Side-chain swaps in a minibinder against a YmaF family protein

The target was a YmaF family protein from Eubacteriales.

Target sequence: MCSEETKGQGRFYPHVHEVLGSTQLTGSCCEAPHNHRFATVTGDAIKRGNNHVHKIEFGTDTFDDHEHSFCGETSPAVFISKTRHVHYIKGYTTTDDGHKHEFRVGTLIDNPIECR

Starting binder sequence: GLRQAQVILQTGDEQVQVLAIFDEDSGNYEVFAILMSDDEVTARQLTATIRRLDPDNLVEVTVYDDDGNVLFRATGVFHERNN

In silico complex, binder last:
Amino acid sequence: MCSEETKGQGRFYPHVHEVLGSTQLTGSCCEAPHNHRFATVTGDAIKRGNNHVHKIEFGTDTFDDHEHSFCGETSPAVFISKTRHVHYIKGYTTTDDGHKHEFRVGTLIDNPIECR
Amino acid sequence: GLRQAQVILQTGDEQVQVLAIFDEDSGNYEVFAILMSDDEVTARQLTATIRRLDPDNLVEVTVYDDDGNVLFRATGVFHERNN
């Protein structure tokens, strides 16, 4: 995946971000509100103009015999220094068990892929 | 390597993510709030200190205003990555 694109093209360093988060509470009138936890790693950077985004995909933990998923893209990078940045994601999970969850999560900082 | 801590703050109905990231050039942790408005995401550097609360990699982040007063204090999880 990453190794082929970095060779012969100069010193481009692909990277990913770890993402740890929880959905917001939701539930029906017949059940107590609940949330789900998720942990994932983004895909490699995807160029968008003068910035970039990452593909993010996760399945939540299982609660009360159901789980949710999400597939989408992060925000553009938010640079916190010359060499470090993060991204933000907000959205809704899939609808499962008759409901969906809103979530908001920032990534951890960029983590270079060791794949030269 | 890379060292960072994430602290999630709940304020009313809003959730704010705070990252404390070790800066090897200065030798200090730099602390940022990740802010998202409609279509814009920014990070704002905060003046802060970090205290490890061992043993579970919990940290206490204390954030100060421009006058040196405590603005808020919160507990988060420390993530250390050594490359």
């Amino acid at each position: 995946m990453c190794s082929e694109e970095t060779k012969g093209q100069g010193r481009f360093y692909p990277h990913v971000h770890e993402v740890l988060g929880s959905t917001q509470l939701t539930g029906s009138c017949c059940e107590a509100p609940h949330n789900h936890r998720f942990a994932t790693v983004t895909g490699d950077a995807i160029k968008r103009g003068n910035n970039h985004v990452h593909k993010i995909e996760f399945g939540t933990d299982t609660f009360d015999d159901h789980e949710h998923s999400f597939c989408g893209e992060t925000s553009p990078a938010v640079f916190i220094s010359k060499t470090r940045h993060v991204h933000y994601i907000k959205g809704y999970t899939t609808t499962d068990d008759g409901h969906k969850h809103e979530f908001r999560v920032g990534t951890l900082i960029d983590n270079p892929i060791e794949c030269r | 390597g890379l060292r960072q801590a994430q602290v999630i703050l709940q304020t009313g109905d809003e959730q704010v993510q705070v990252l404390a990231i070790f800066d090897e050039d200065s030798g200090n942790y730099e602390v940022f709030a990740i802010l998202m408005s409609d279509d814009e995401v920014t990070a704002r550097q905060l003046t802060a200190t970090i205290r490890r609360l061992d043993p579970d990699n919990l940290v206490e982040v204390t954030v100060y205003d421009d006058d040196g007063n405590v603005l808020f204090r919160a507990t988060g999880v420390f993530h250390e990555r050594n490359n």

Every structure and binding outcome described here was computed, and none was measured.

1. F32D weakened predicted binding relative to the starting design, which served as the first lead. The binder's Phe32 had rested against the target's Ile80, whereas the mutant could not be placed reliably on the target. A short, charged aspartate is probably a poor partner for that hydrocarbon side chain.

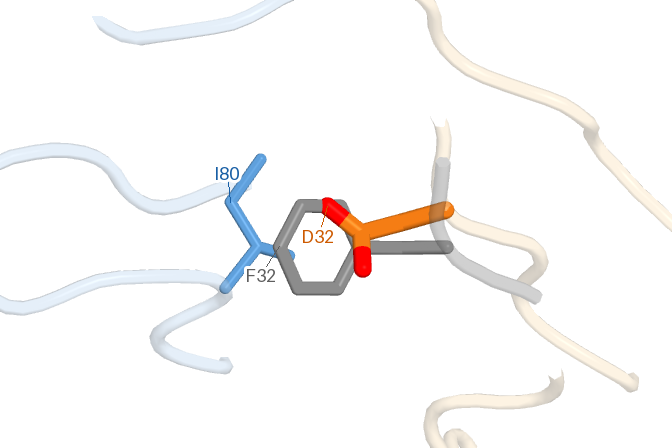
F32D beside the target's Ile80, with the old side chain gray, the new one orange and target residues blue, as in all the close-ups. The close-ups each come from a single predicted structure, whose polar contacts are dashed; the description keeps to bonds found in a majority of the models.

2. F32W+N83T underperformed the current lead in silico, and its binding position was uncertain. The binder's Asn83, in a loop, had made no consistent contact, so suspicion fell on tryptophan being too bulky beside the target's Ile80. The two swaps were not separated, however.

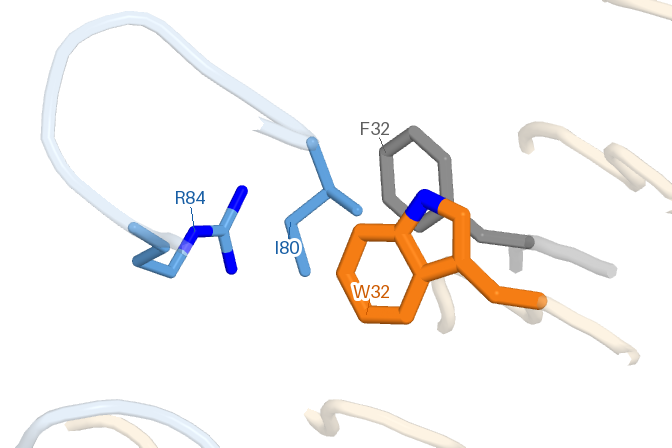
F32W with the target's Ile80 and Arg84.

3. F32R was predicted to be severely damaging, and no dependable complex emerged. Arginine replaced a flat, nonpolar ring with a flexible, positively charged chain. Since aspartate had also fared poorly, the surface around the target's Ile80 seemed to disfavor either charge.

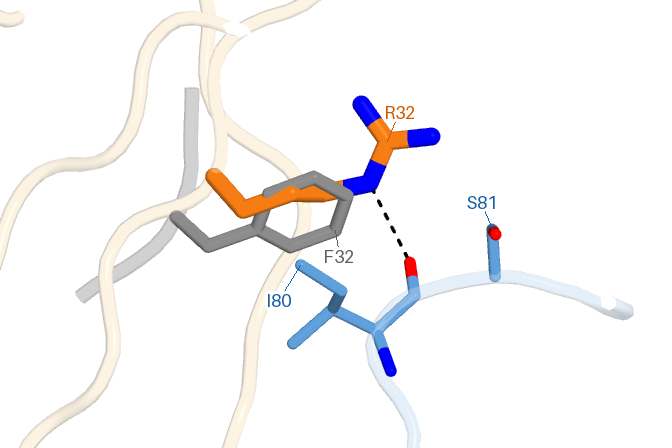
F32R with the target's Ile80 and Ser81.

4. The predicted effect of F22Y+F32L was negative, with the docking again unresolved. The binder's Phe22 had hydrogen-bonded to the target's Arg84 through its backbone, which tyrosine could in principle still do. Leucine may have lacked the shape to cover the target's Ile80, although the added hydroxyl at position 22 could also have been responsible.

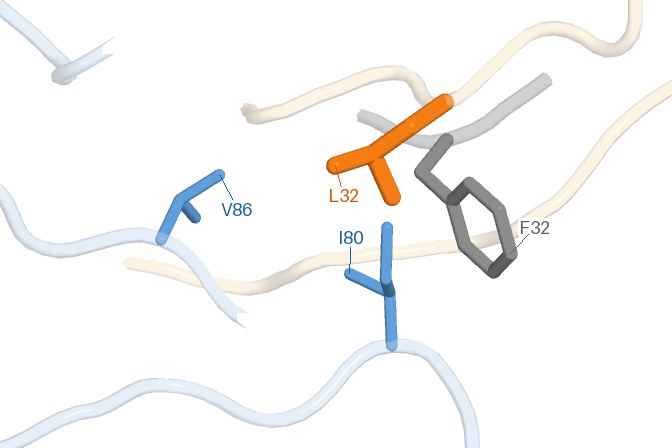
F32L with the target's Ile80 and Val86.

5. M36F left predicted binding about the same and was not kept. The binder's Met36 had lain against the target's Tyr88 and Lys90; phenylalanine met Tyr88, Arg104 and Val105. Nearby, the backbone of the binder's Ser37 and Asp38 gained hydrogen bonds to the target's Lys90, and Asp38 paired with Arg104, while the binder's Val41 lost the target's Val78. The rearrangement brought no net benefit.

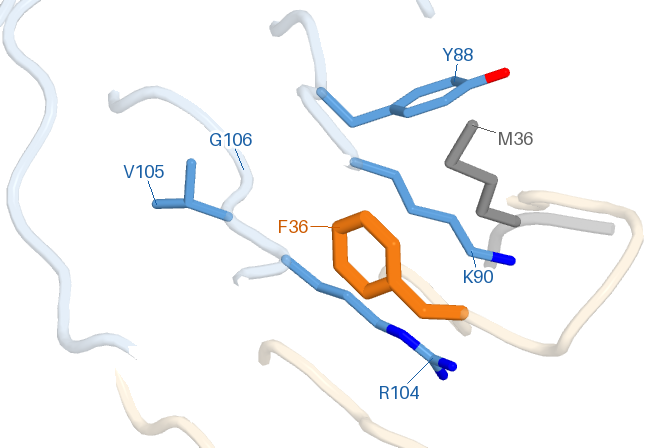
M36F with the target's Tyr88, Lys90, Arg104, Val105 and Gly106.

6. I34L+H79R strengthened predicted binding and became the current lead. The binder's Ile34 had leaned on the target's Val86, while leucine only grazed Val86, His87, Tyr88 and Gly106. At binder position 79, histidine had touched the target's Leu108, and arginine lay against Leu20 instead. The binder's Met36 left the target's Tyr88 for Arg104 and Val105, adding a backbone hydrogen bond to Arg104, and the binder's Ile21 and Val41 lost the target's Arg84 and Val78, respectively. Neither swap could be credited alone.

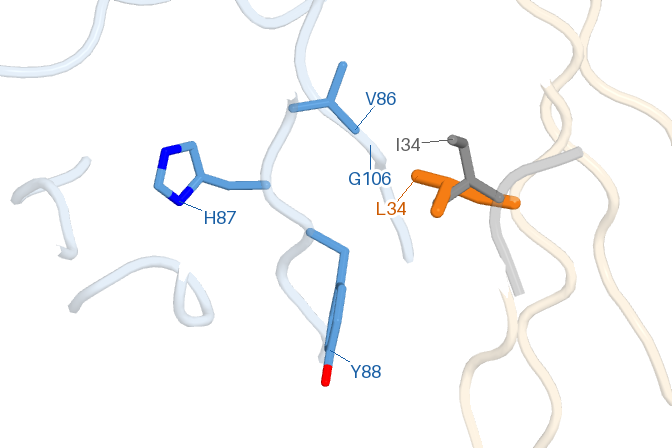
I34L with the target's Val86, His87, Tyr88 and Gly106.

7. R81S was predicted to be tolerated, without a gain, and the lead stood. The binder's Arg81 had formed a salt bridge with the target's Glu18, which the short serine could only brush. That charge pair apparently contributed little, as is common where water competes for both partners.

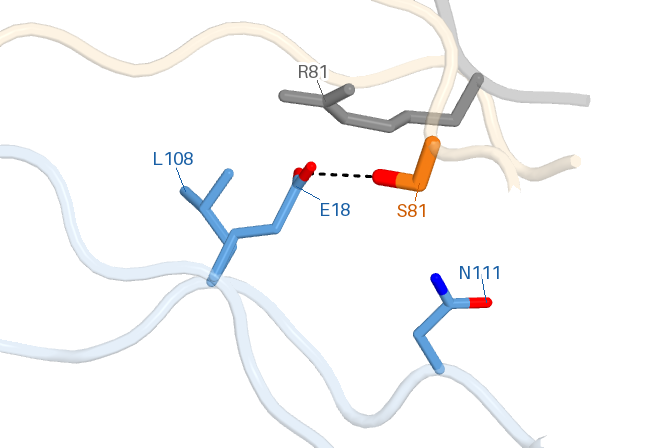
R81S with the target's Glu18, Leu108 and Asn111.

8. D38R performed on a par with the current lead in silico and was set aside. The binder's loop residue Asp38 had paired with the target's Arg104 while sitting near the like-charged Glu102. Arginine reversed this, pairing with Glu102 and approaching Arg104, so attraction and repulsion plausibly balanced either way. The backbone hydrogen bond to the target's Lys90 survived, and the binder's Arg79 gained a salt bridge with the target's Glu18.

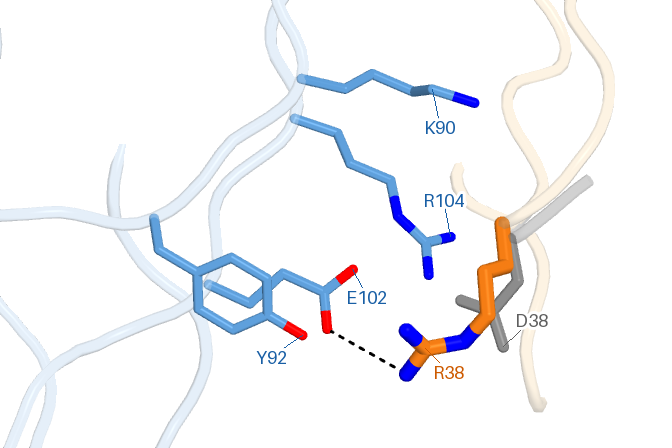
D38R with the target's Lys90, Tyr92, Glu102 and Arg104.

9. With I21V+L34A, predicted binding was much weaker, and the binder found no convincing position. Its Ile21 had contacted the target's Ile80 and Ile109, and its Leu34 had lightly covered the area around the target's Val86. Both swaps removed nonpolar bulk and may have left gaps, but their shares of the loss were unknown.

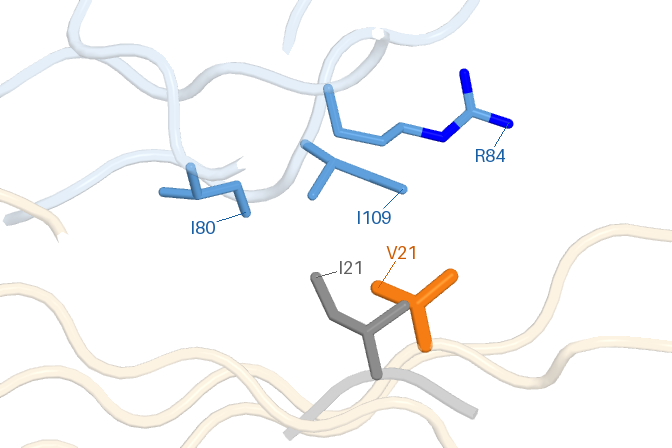
I21V with the target's Ile80, Arg84 and Ile109.

10. Q15R+L34F had a strongly negative predicted effect and yielded no trustworthy complex. The binder's Gln15 had lain along the target's Arg104 and hydrogen-bonded to its backbone, so arginine there risked charge repulsion. A rigid ring at binder position 34 might also have crowded the target strand carrying Tyr88. Either could have caused the loss.

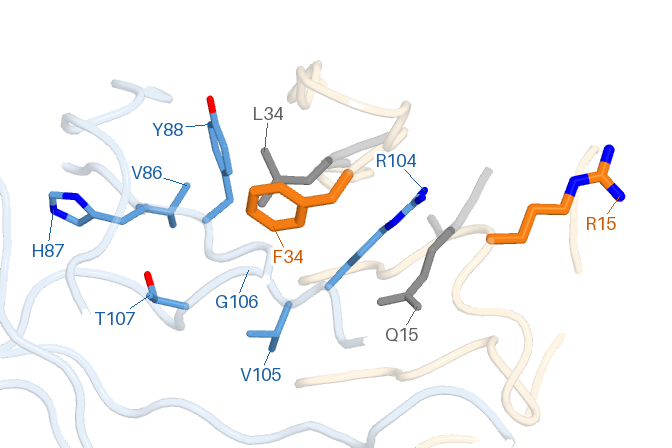
Q15R+L34F with the target's Val86, His87, Tyr88, Arg104, Val105, Gly106 and Thr107.

11. L34M made no appreciable difference to predicted binding and was not carried forward. Methionine settled against the target's Tyr88, which leucine had only skimmed. The binder's Leu19 also reached the target's Leu108, while its Arg81 lost close contact with the target's Glu18. A flexible nonpolar chain of similar size seemed an adequate substitute.

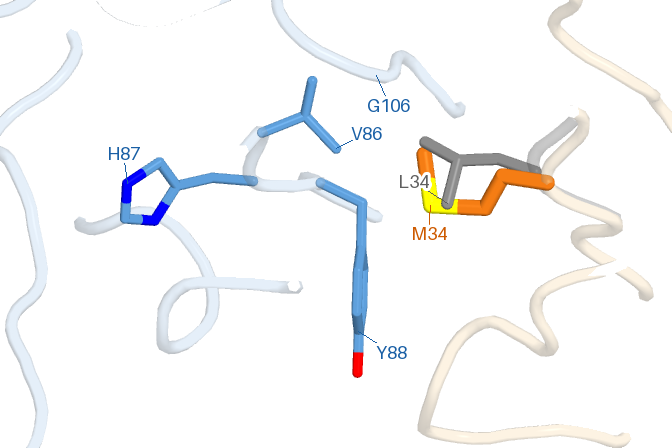
L34M with the target's Val86, His87, Tyr88 and Gly106.

12. Q15I+M36F+D39E was predicted to be damaging. The binder's Ile15 stayed against the target's Arg104 but could not make glutamine's hydrogen bond. Its Phe36 added contact with the target's Tyr88, yet lacked the backbone hydrogen bond from Met36 to Arg104. Glutamate in the binder's loop lost the faint touch of Asp39 on the target's Lys90. Giving up the bonds to Arg104 together may have mattered, though no swap was isolated on this lead.

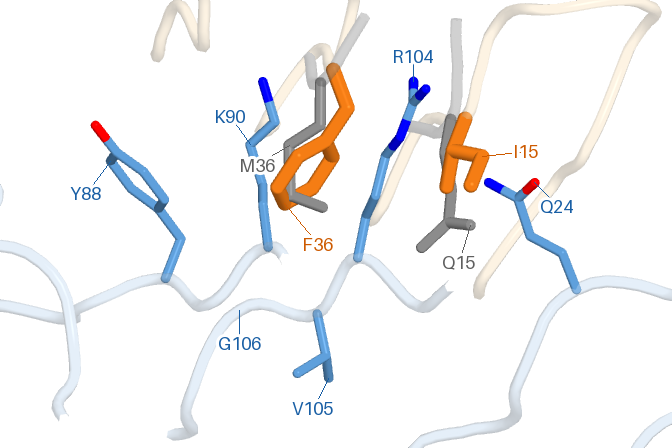
M36F and Q15I with the target's Gln24, Tyr88, Lys90, Arg104, Val105 and Gly106.

13. Q4Y underperformed the current lead by a wide margin in silico. The binder's Gln4, on its first strand, had fitted against the target's Leu108 and Ile109, whereas the mutant's placement was unreliable. The larger, stiffer tyrosine probably did not fit a space that suited a slender amide.

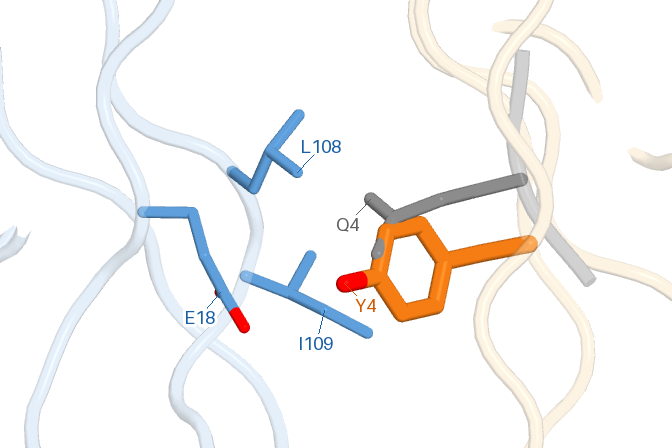
Q4Y with the target's Glu18, Leu108 and Ile109.

14. Predicted binding fell sharply with L34K, and no credible docking remained. The binder's Leu34 had made only light contact around the target's Val86 and Tyr88, but lysine would bring a charge into that largely nonpolar area. Because the similarly shaped methionine had been tolerated, burying the charge was the likely cost.

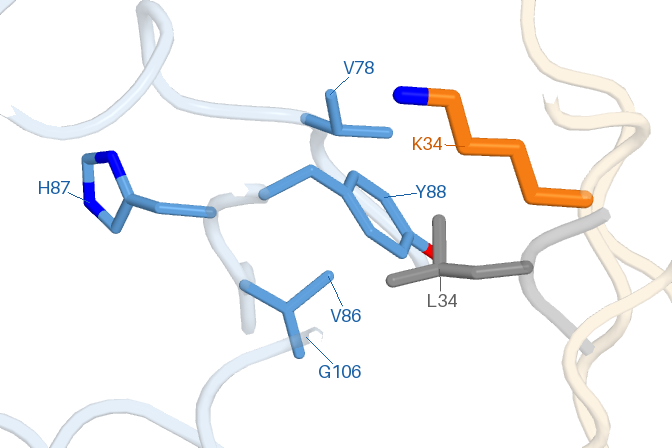
L34K with the target's Val78, Val86, His87, Tyr88 and Gly106.

15. A43L was predicted to be advantageous and became the current lead. Alanine, on the binder's fourth strand, had scarcely reached the target's Val78; leucine nestled against both Val78 and Ile80. Elsewhere, the binder's Leu2 gained the target's Asn111, and its Arg81 lost close contact with the target's Glu18. The gain from this single swap most likely came from covering more of a hydrophobic patch.

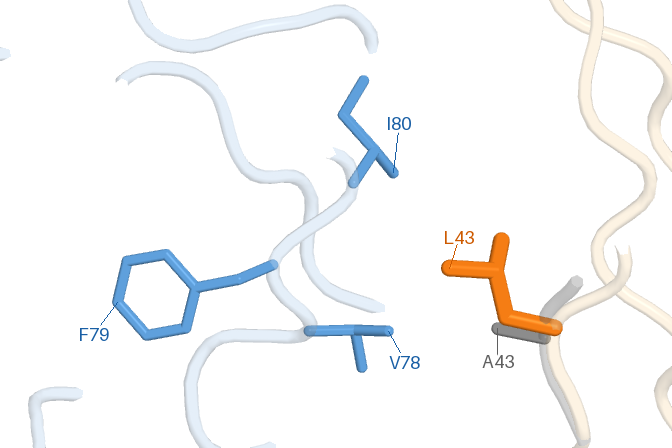
A43L with the target's Val78, Phe79 and Ile80.

16. For I8L, predicted binding was weaker. The binder's Ile8 had brushed the target's Leu20 and Gly21, and leucine brushed Gly21 and Ser22. The binder's Leu2 moved from the target's Asn111 to Arg84 and Ile109, and its Arg81 regained the target's Glu18. These small shifts did not clearly explain the decline.

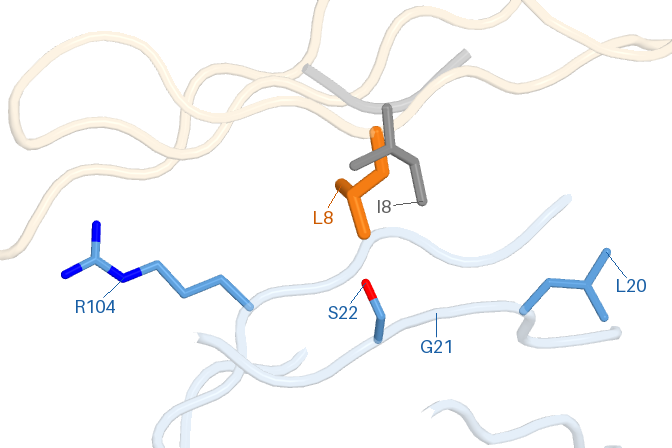
I8L with the target's Leu20, Gly21, Ser22 and Arg104.

17. I8L+Q15I+V77I outperformed the current lead in silico and replaced it. The binder's Leu8 now sat firmly against the target's Gly21. Its Ile15 gave up glutamine's hydrogen bond but lay against the target's Gln24 as well as Arg104, and its Ile77 just reached the target's Leu20, where valine had made no lasting contact. I8L alone had been unfavorable, and Q15I had appeared in a losing combination, so the benefit may have depended on these swaps fitting together, or on V77I.

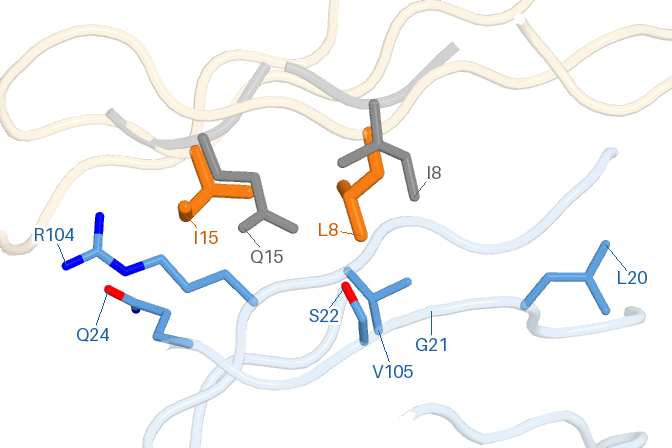
Q15I and I8L with the target's Leu20, Gly21, Ser22, Gln24, Arg104 and Val105.

18. The predicted effect of I15M+F32Y+D39R was neutral, and the lead stayed. The binder's Met15 kept the target's Arg104 but lost Gln24, and its Arg39 touched the target's Lys90 as faintly as aspartate had. Tyrosine at binder position 32 preserved the contact with the target's Ile80, suggesting that a single aromatic ring suited this site.

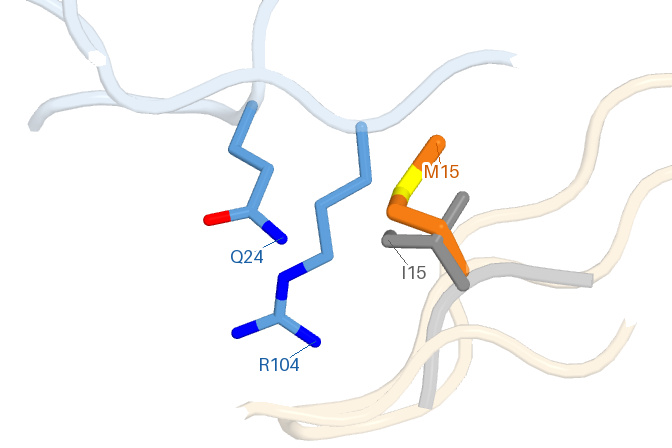
I15M with the target's Gln24 and Arg104.

The best design overall was mutant 17, which carried I8L+Q15I+I34L+A43L+V77I+H79R. Its predicted binding was far stronger than that of the starting design, and its interface was modelled with confidence.

Final binder sequence: GLRQAQVLLQTGDEIVQVLAIFDEDSGNYEVFALLMSDDEVTLRQLTATIRRLDPDNLVEVTVYDDDGNVLFRATGIFRERNN

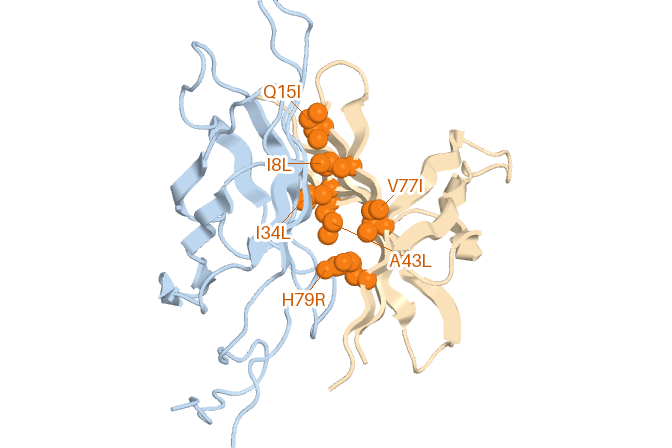
The whole final complex, with the target pale blue, the binder pale orange and the side chains that differ from the start as orange spheres.

The predictions favored nonpolar cover for the target's Val78, Ile80 and Ile109, supplied by the binder's Leu43, Ile21 and a single aromatic ring at position 32. Binder position 34, facing the target's Val86 and Tyr88, suited a medium-sized nonpolar chain such as leucine or methionine.

Along the target's stretch from Arg104 to Ile109, the best model used the binder's Gln4 and Gln17 to hydrogen-bond to the backbone, with Met36 and Ile15 against Arg104. The binder's Gln6, Leu8 and Arg79 covered the target's Leu20 and Gly21, and its loop backbone at positions 37 and 38 held the target's Lys90. Of these, the glutamines at 6 and 17 were never varied.

Salt bridges from binder positions 38 and 81 appeared negotiable. The predictions argued against charge at binder positions 32 and 34 and against tyrosine at 4. Less certainly, because the swaps came in pairs, they disfavored tryptophan or leucine at 32, arginine at 15, phenylalanine at 34 and smaller side chains at 21 and 34.